The target was the carrier domain of norsolorinic acid synthase StcA from Emericella nidulans. The site combined helices with neighboring loops, presenting hydrophobic side chains, charged groups and exposed backbone to a nanobody. All structures and binding outcomes described here were inferred by computation, not observed in experiments.

Target sequence: DELFRNVLRIVSEESGVALDELSAETVFADIGIDSLSSMVITSRFREDLGMSLDSSFNLFEEVPTVARLQEFFGTTS

Starting nanobody sequence: EVQLLESGGGEVQPGGSLRLSCAASGFTVSDSIMSWYRQAPGKQREWVSTINSAGGTMYAESVKGRFTISRDNAKNTLYLQMSSLRAEDTAVYYCAKLQPLSERPPGGGGHYWGQGTLVTVKP

Predicted structure:
Amino acid sequence: DELFRNVLRIVSEESGVALDELSAETVFADIGIDSLSSMVITSRFREDLGMSLDSSFNLFEEVPTVARLQEFFGTTS
Amino acid sequence: EVQLLESGGGEVQPGGSLRLSCAASGFTVSDSIMSWYRQAPGKQREWVSTINSAGGTMYAESVKGRFTISRDNAKNTLYLQMSSLRAEDTAVYYCAKLQPLSERPPGGGGHYWGQGTLVTVKP
């Protein structure tokens, strides 16, 4: 949950959509995340969260909604 | 039906190496987003690494530089090569396939999971 929370915060900051306006049903393309903003966001994943990502990995094409992002990075027990 | 069968876990000394395998059936690994997750005793399951259909990879901070995700398309098998192992890497490791959006409505999602393989890094 801490990782997902930080990932979602970065999405919020780079999209300009407040955290409380990002619902599970939110589609990233609908809030203006395009190829350029995706690159900025993934750069922040490297810088702020220490992730290693290949430049060819376009996460937001593979994981297009907040619910999907939560499935990807969220914790379950 | 989708099946994922992990193997290769075991006991290893600190600094040692292991290679985990995930034999897949019911789908093509190279057409899929495939991931490794792990769950340490008493902890929540955490994301470790992902490889997408184009071969692009991602790693969590805790494993970057030490773990390598890969696949063998002829064997339809996903791998996790682990090196420089530490006590904090002790966990059950799970292979996972991201469920394609075509099988669920937008906003839905999930993974198909294997049963897990235990990795123990001895003190």

Residues are numbered sequentially along each chain, not by an antibody scheme. In the starting complex, the nanobody's CDR2 ran along the target loop containing Ser52, Asp54 and Phe57. CDR1 touched target Glu62, CDR3 lay against target Arg68, and the framework reached target Met51, Phe72 and Phe73. Each step compared one substitution with the parent, meaning the best design up to that point.

## Step 1: Y59W

The CDR2 substitution Y59W made the nanobody less likely to bind, by the model. Tyr59 had rested against target Ser52 and formed a backbone-to-backbone hydrogen bond with it. The variant could not be placed reliably, perhaps because the larger indole disturbed that pairing. The parent was kept.

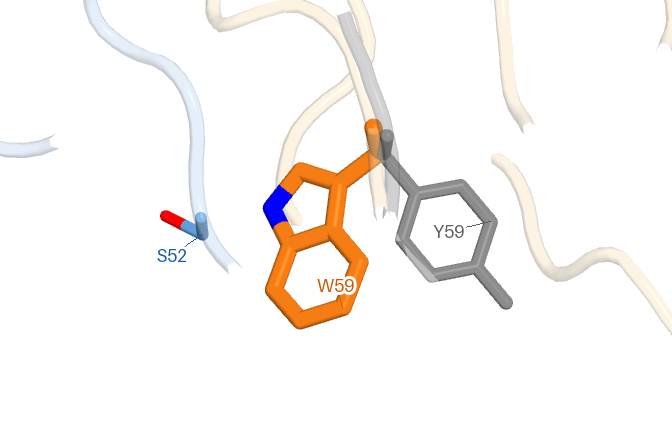
Y59W beside target Ser52, with the old side chain in gray, the new one in orange and the target in blue. Only one of the repeated predictions is pictured each time, with dashes for its possible hydrogen bonds; the text follows the consensus of the predictions, so the two can differ.

## Step 2: G110E

With G110E in CDR3, predicted binding became far less likely, and glycine stayed. Gly110 had only grazed target Arg68 and Glu71. The variant's position was uncertain, but a new carboxylate near Glu71 could have been repelled, or the loop may have needed glycine's flexibility.

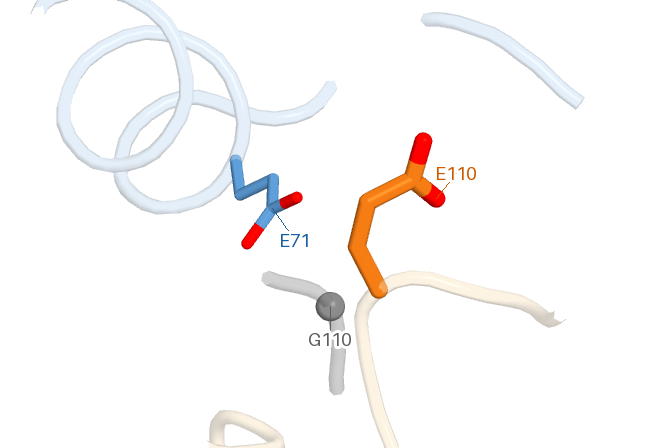
G110E shown with target Glu71.

## Step 3: L101I

The model rated L101I, also in CDR3, far less likely to bind. Leu101 had lain against target Pro64 and Arg68, whereas isoleucine gave no dependable complex. Since the two residues are isomers, the likely difficulty was shape: isoleucine branches closer to the backbone. Leucine was retained.

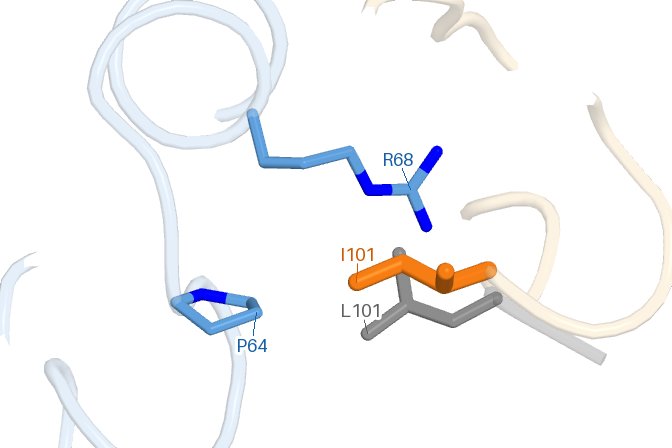
L101I beside target Pro64 and Arg68.

## Step 4: M58W

M58W in CDR2 sharply lowered the predicted likelihood of binding and was dropped. Met58 had nestled among target Leu53, Phe57, Leu59, Phe72 and Phe73. Methionine can bend to follow such a hydrophobic surface, while a rigid indole probably could not fit. No reliable binding geometry emerged.

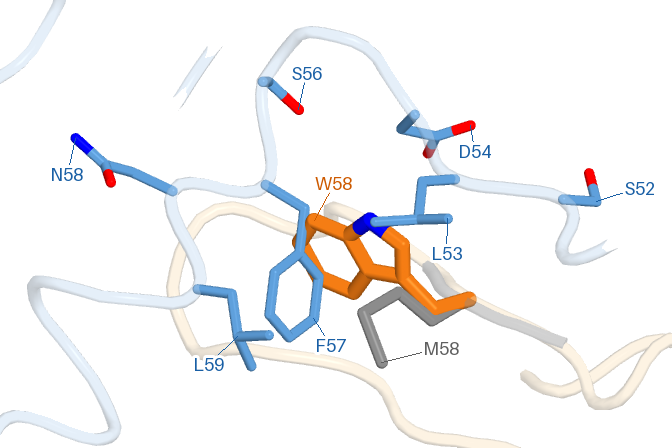
M58W laid onto the parent's pose, near target Leu53, Phe57 and Leu59.

## Step 5: M58N

At the same position, M58N was less likely to bind according to the model, so methionine remained. The variant had no well-defined placement. Asparagine is short and polar, and it would presumably have covered less of the hydrophobic patch while burying an amide with few hydrogen-bonding partners.

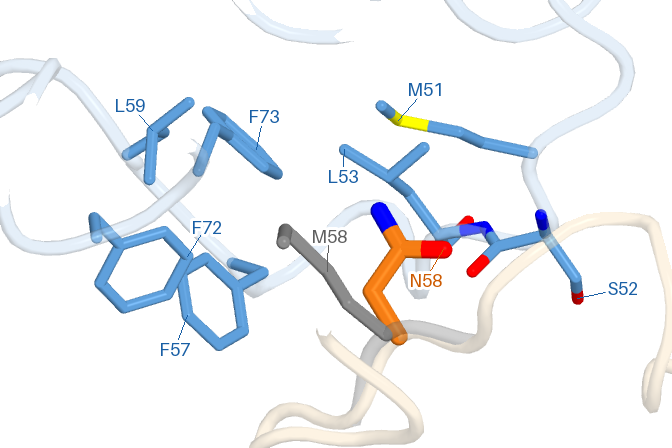
M58N superimposed on the parent's pose, among target Leu53, Phe57, Leu59, Phe72 and Phe73.

## Step 6: T50L

Binding was predicted to be far less likely after T50L in CDR2. Thr50 had sat against target Phe57 and Phe72. Leucine usually suits aromatic neighbors, but here there may have been no room for it, and the complex became uncertain. Threonine was kept.

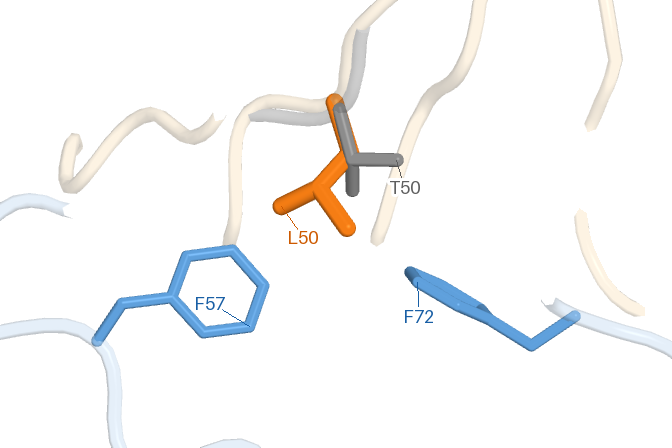
T50L laid onto the parent's pose, with target Phe57 and Phe72.

## Step 7: G56K

G56K left the nanobody far less likely to bind in the model and was set aside. Gly56, in CDR2, had brushed target Asp54, Ser56 and Phe57. Although lysine could in principle pair with Asp54, no trustworthy arrangement appeared. This close approach between loops may have required a residue without a side chain.

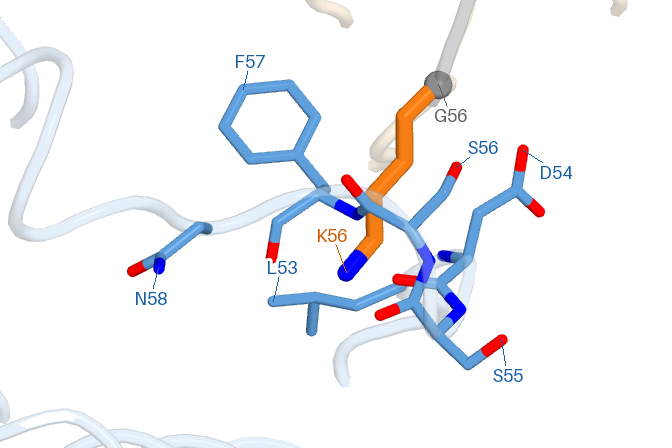
G56K overlaid on the parent's pose, beside target Asp54, Ser56 and Phe57.

## Step 8: L98Y

The CDR3 variant L98Y was judged by the model to be far less likely to bind. Leu98 had leaned on target Arg68. A longer, rigid ring tipped with a hydroxyl may have crowded this spot, although the variant's contacts could not be established. The parent was unchanged.

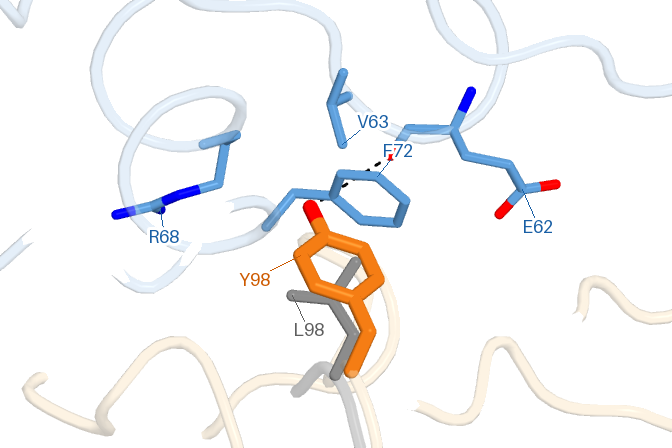
L98Y among target Glu62, Val63, Arg68 and Phe72.

## Step 9: G107A

G107A in CDR3 made the nanobody more likely to bind, by the model, and this variant became the parent. Neither glycine nor alanine touched the target consistently, so the contacts did not explain the gain. Alanine restricts backbone motion and might have steadied the loop.

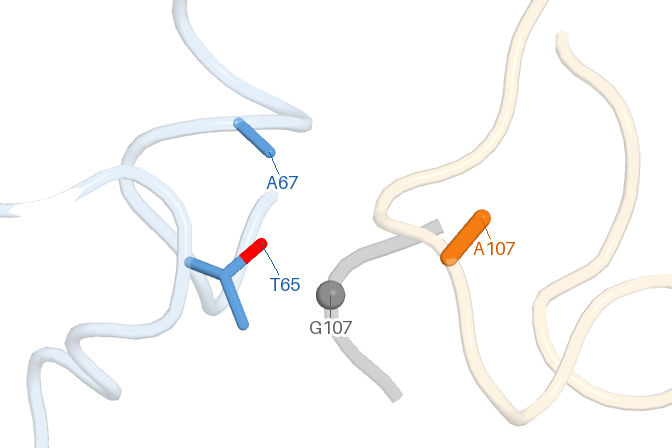
G107A shown with target Thr65 and Ala67.

## Step 10: M58W with Ala107

On the new parent, M58W again made predicted binding far less likely and was discarded. Here Met58 had contacted target Leu53, Phe57, Leu59 and Phe72, and tryptophan once more yielded no credible placement. The repeated result suggested a local problem of fit that the CDR3 change did not relieve.

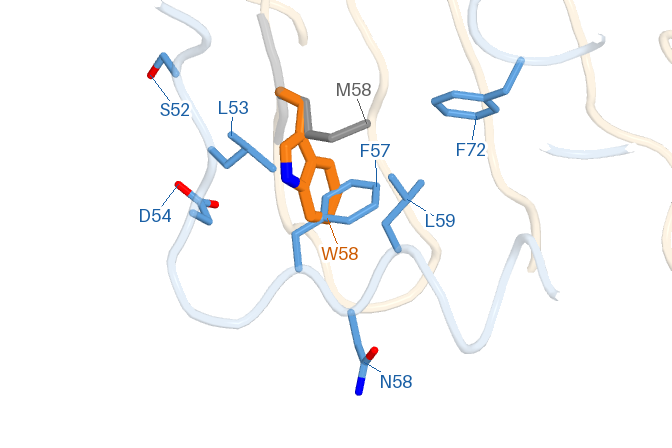
M58W laid onto the Ala107 parent's pose, near target Leu53, Phe57, Leu59 and Phe72.

## Step 11: Y59R

The model found Y59R less likely to bind, so tyrosine stayed. Arginine preserved the backbone pairing with target Ser52, added a hydrogen bond to that residue's backbone and formed a salt bridge with target Asp54. Binder Met58 also gained contact with target Phe73. However, tyrosine's packing against Ser52 disappeared, and binder Lys64 lost its hydrogen bond and packing with target Gly50. These losses may have outweighed the new polar interactions, which must compete with water.

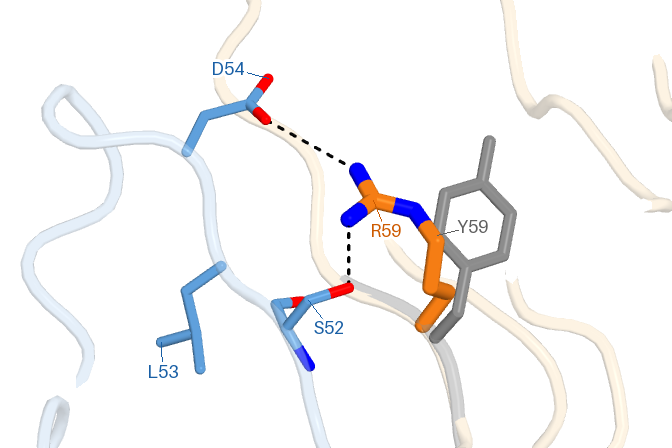
Y59R beside target Ser52, Leu53 and Asp54.

## Step 12: G56E

After G56E, the nanobody was far less likely to bind by the model's estimate. Gly56 had lightly touched target Asp54 and Phe57, and the variant could not be positioned with confidence. Repulsion from Asp54 was possible, but the similar result with lysine pointed more toward limited space or backbone geometry. Glycine was retained.

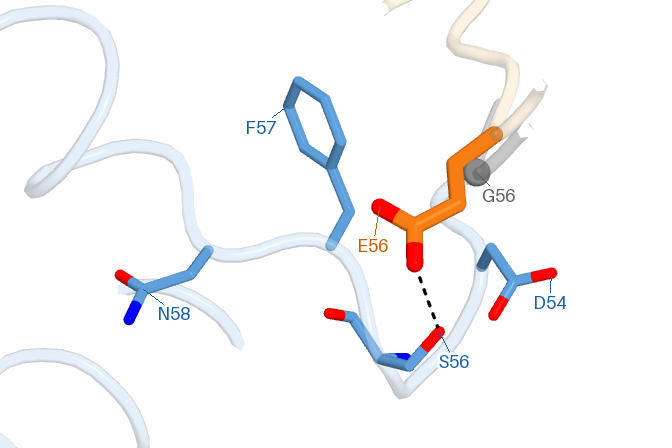
G56E near target Asp54, Ser56, Phe57 and Asn58.

## Step 13: N52Y

N52Y in CDR2 greatly reduced the modelled likelihood of binding and was not carried forward. Asn52 had rested on target Phe57. Tyrosine might have stacked with that ring, but no dependable complex resulted, suggesting that the position had room only for something compact.

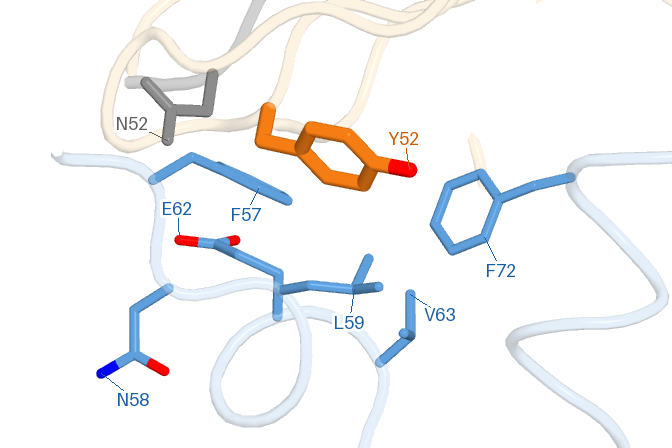
N52Y with target Phe57, Leu59, Glu62 and Phe72.

## Step 14: I33L

With I33L in CDR1, predicted binding became more likely. Ile33 had contacted target Glu62, and leucine kept that contact while also reaching target Phe72. Moving the branch point outward apparently brought nonpolar surface closer to the aromatic ring. The new parent carried Leu33 and Ala107.

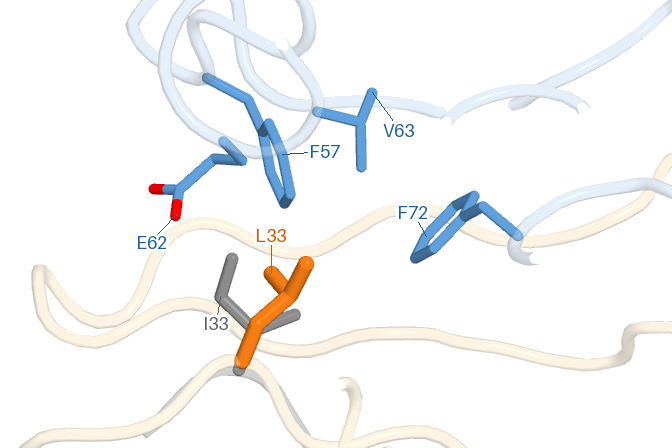
I33L among target Phe57, Glu62, Val63 and Phe72.

## Step 15: L33W

At the same position, L33W was more likely to bind according to the model, and it became the parent. Tryptophan maintained the contacts with target Glu62 and Phe72 and extended to Phe57 and Leu59. Its broad ring probably covered hydrophobic surface that the smaller residues had left open.

The surrounding interface also adjusted. Binder Trp47, Met58 and Leu98 gained contact with target Leu3, Phe73 and Phe72, respectively. Meanwhile, binder Met58 parted from target Leu59, and binder Asn52 lost a hydrogen bond to target Glu62.

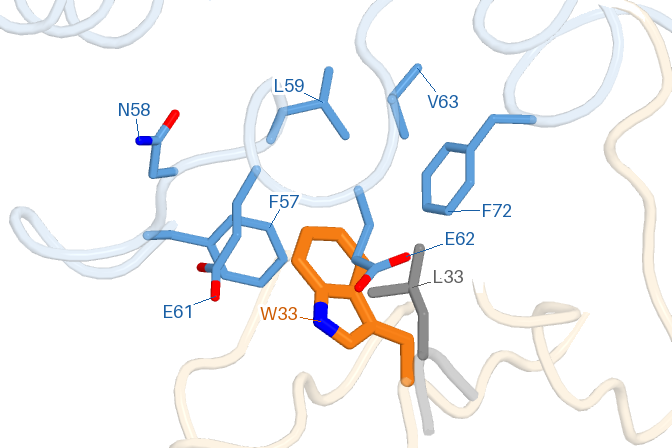
L33W with target Phe57, Leu59, Glu62 and Phe72.

## Step 16: Y59L

Y59L left the nanobody about as likely to bind, by the model, and the parent was kept. Like tyrosine, leucine lay against target Ser52 and preserved the backbone hydrogen bond. An aromatic ring therefore seemed unnecessary, provided that both the pairing and the packing survived.

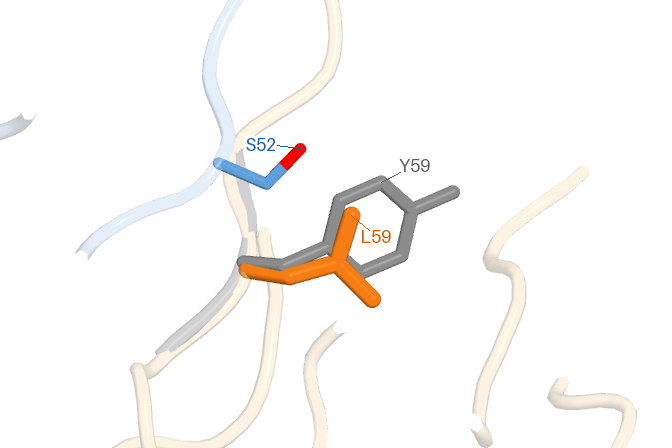
Y59L beside target Ser52.

## What the predictions favored

The best design in the series combined I33W and G107A and was far more likely to bind than the starting nanobody, by the model. Its interface was predicted with confidence.

Final nanobody sequence: EVQLLESGGGEVQPGGSLRLSCAASGFTVSDSWMSWYRQAPGKQREWVSTINSAGGTMYAESVKGRFTISRDNAKNTLYLQMSSLRAEDTAVYYCAKLQPLSERPPAGGGHYWGQGTLVTVKP

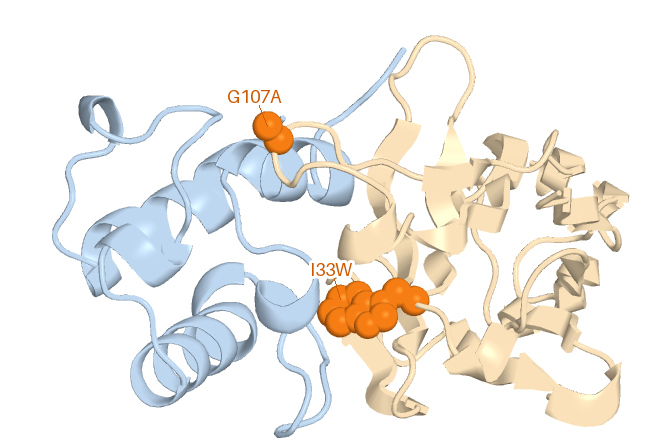
The final complex, with the target in pale blue, the nanobody in pale orange and the substituted side chains, Trp33 and Ala107, as orange spheres.

The predictions favored close coverage of the target's hydrophobic patch around Phe57, Phe72 and Phe73, with each side chain matched to the available space. On the binder, this meant a large aromatic residue at position 33, flexible methionine at 58, and compact Thr50 and Asn52, flanked by framework Trp47. In CDR3, leucines at 98 and 101 suited the surface around target Arg68.

Hydrogen bonds bordered this core. Binder Thr57 and Tyr59 paired with the backbone of target Asp54 and Ser52, and either tyrosine or leucine served at binder position 59. Framework Tyr37, Gln44 and Lys64 and CDR3 Gln99 supplied further hydrogen bonds, although none was varied. Small loop residues were also preferred: glycine at binder positions 56 and 110, and alanine at 107.

In the binder, the predictions disfavored long charged side chains at 56 and 110, extra bulk at 50, 52, 58 and 98, asparagine at 58, tryptophan or arginine at 59, and isoleucine at 101. Of the positions tested, only 33 rewarded a large added ring, apparently because it had both the room and a hydrophobic surface within reach.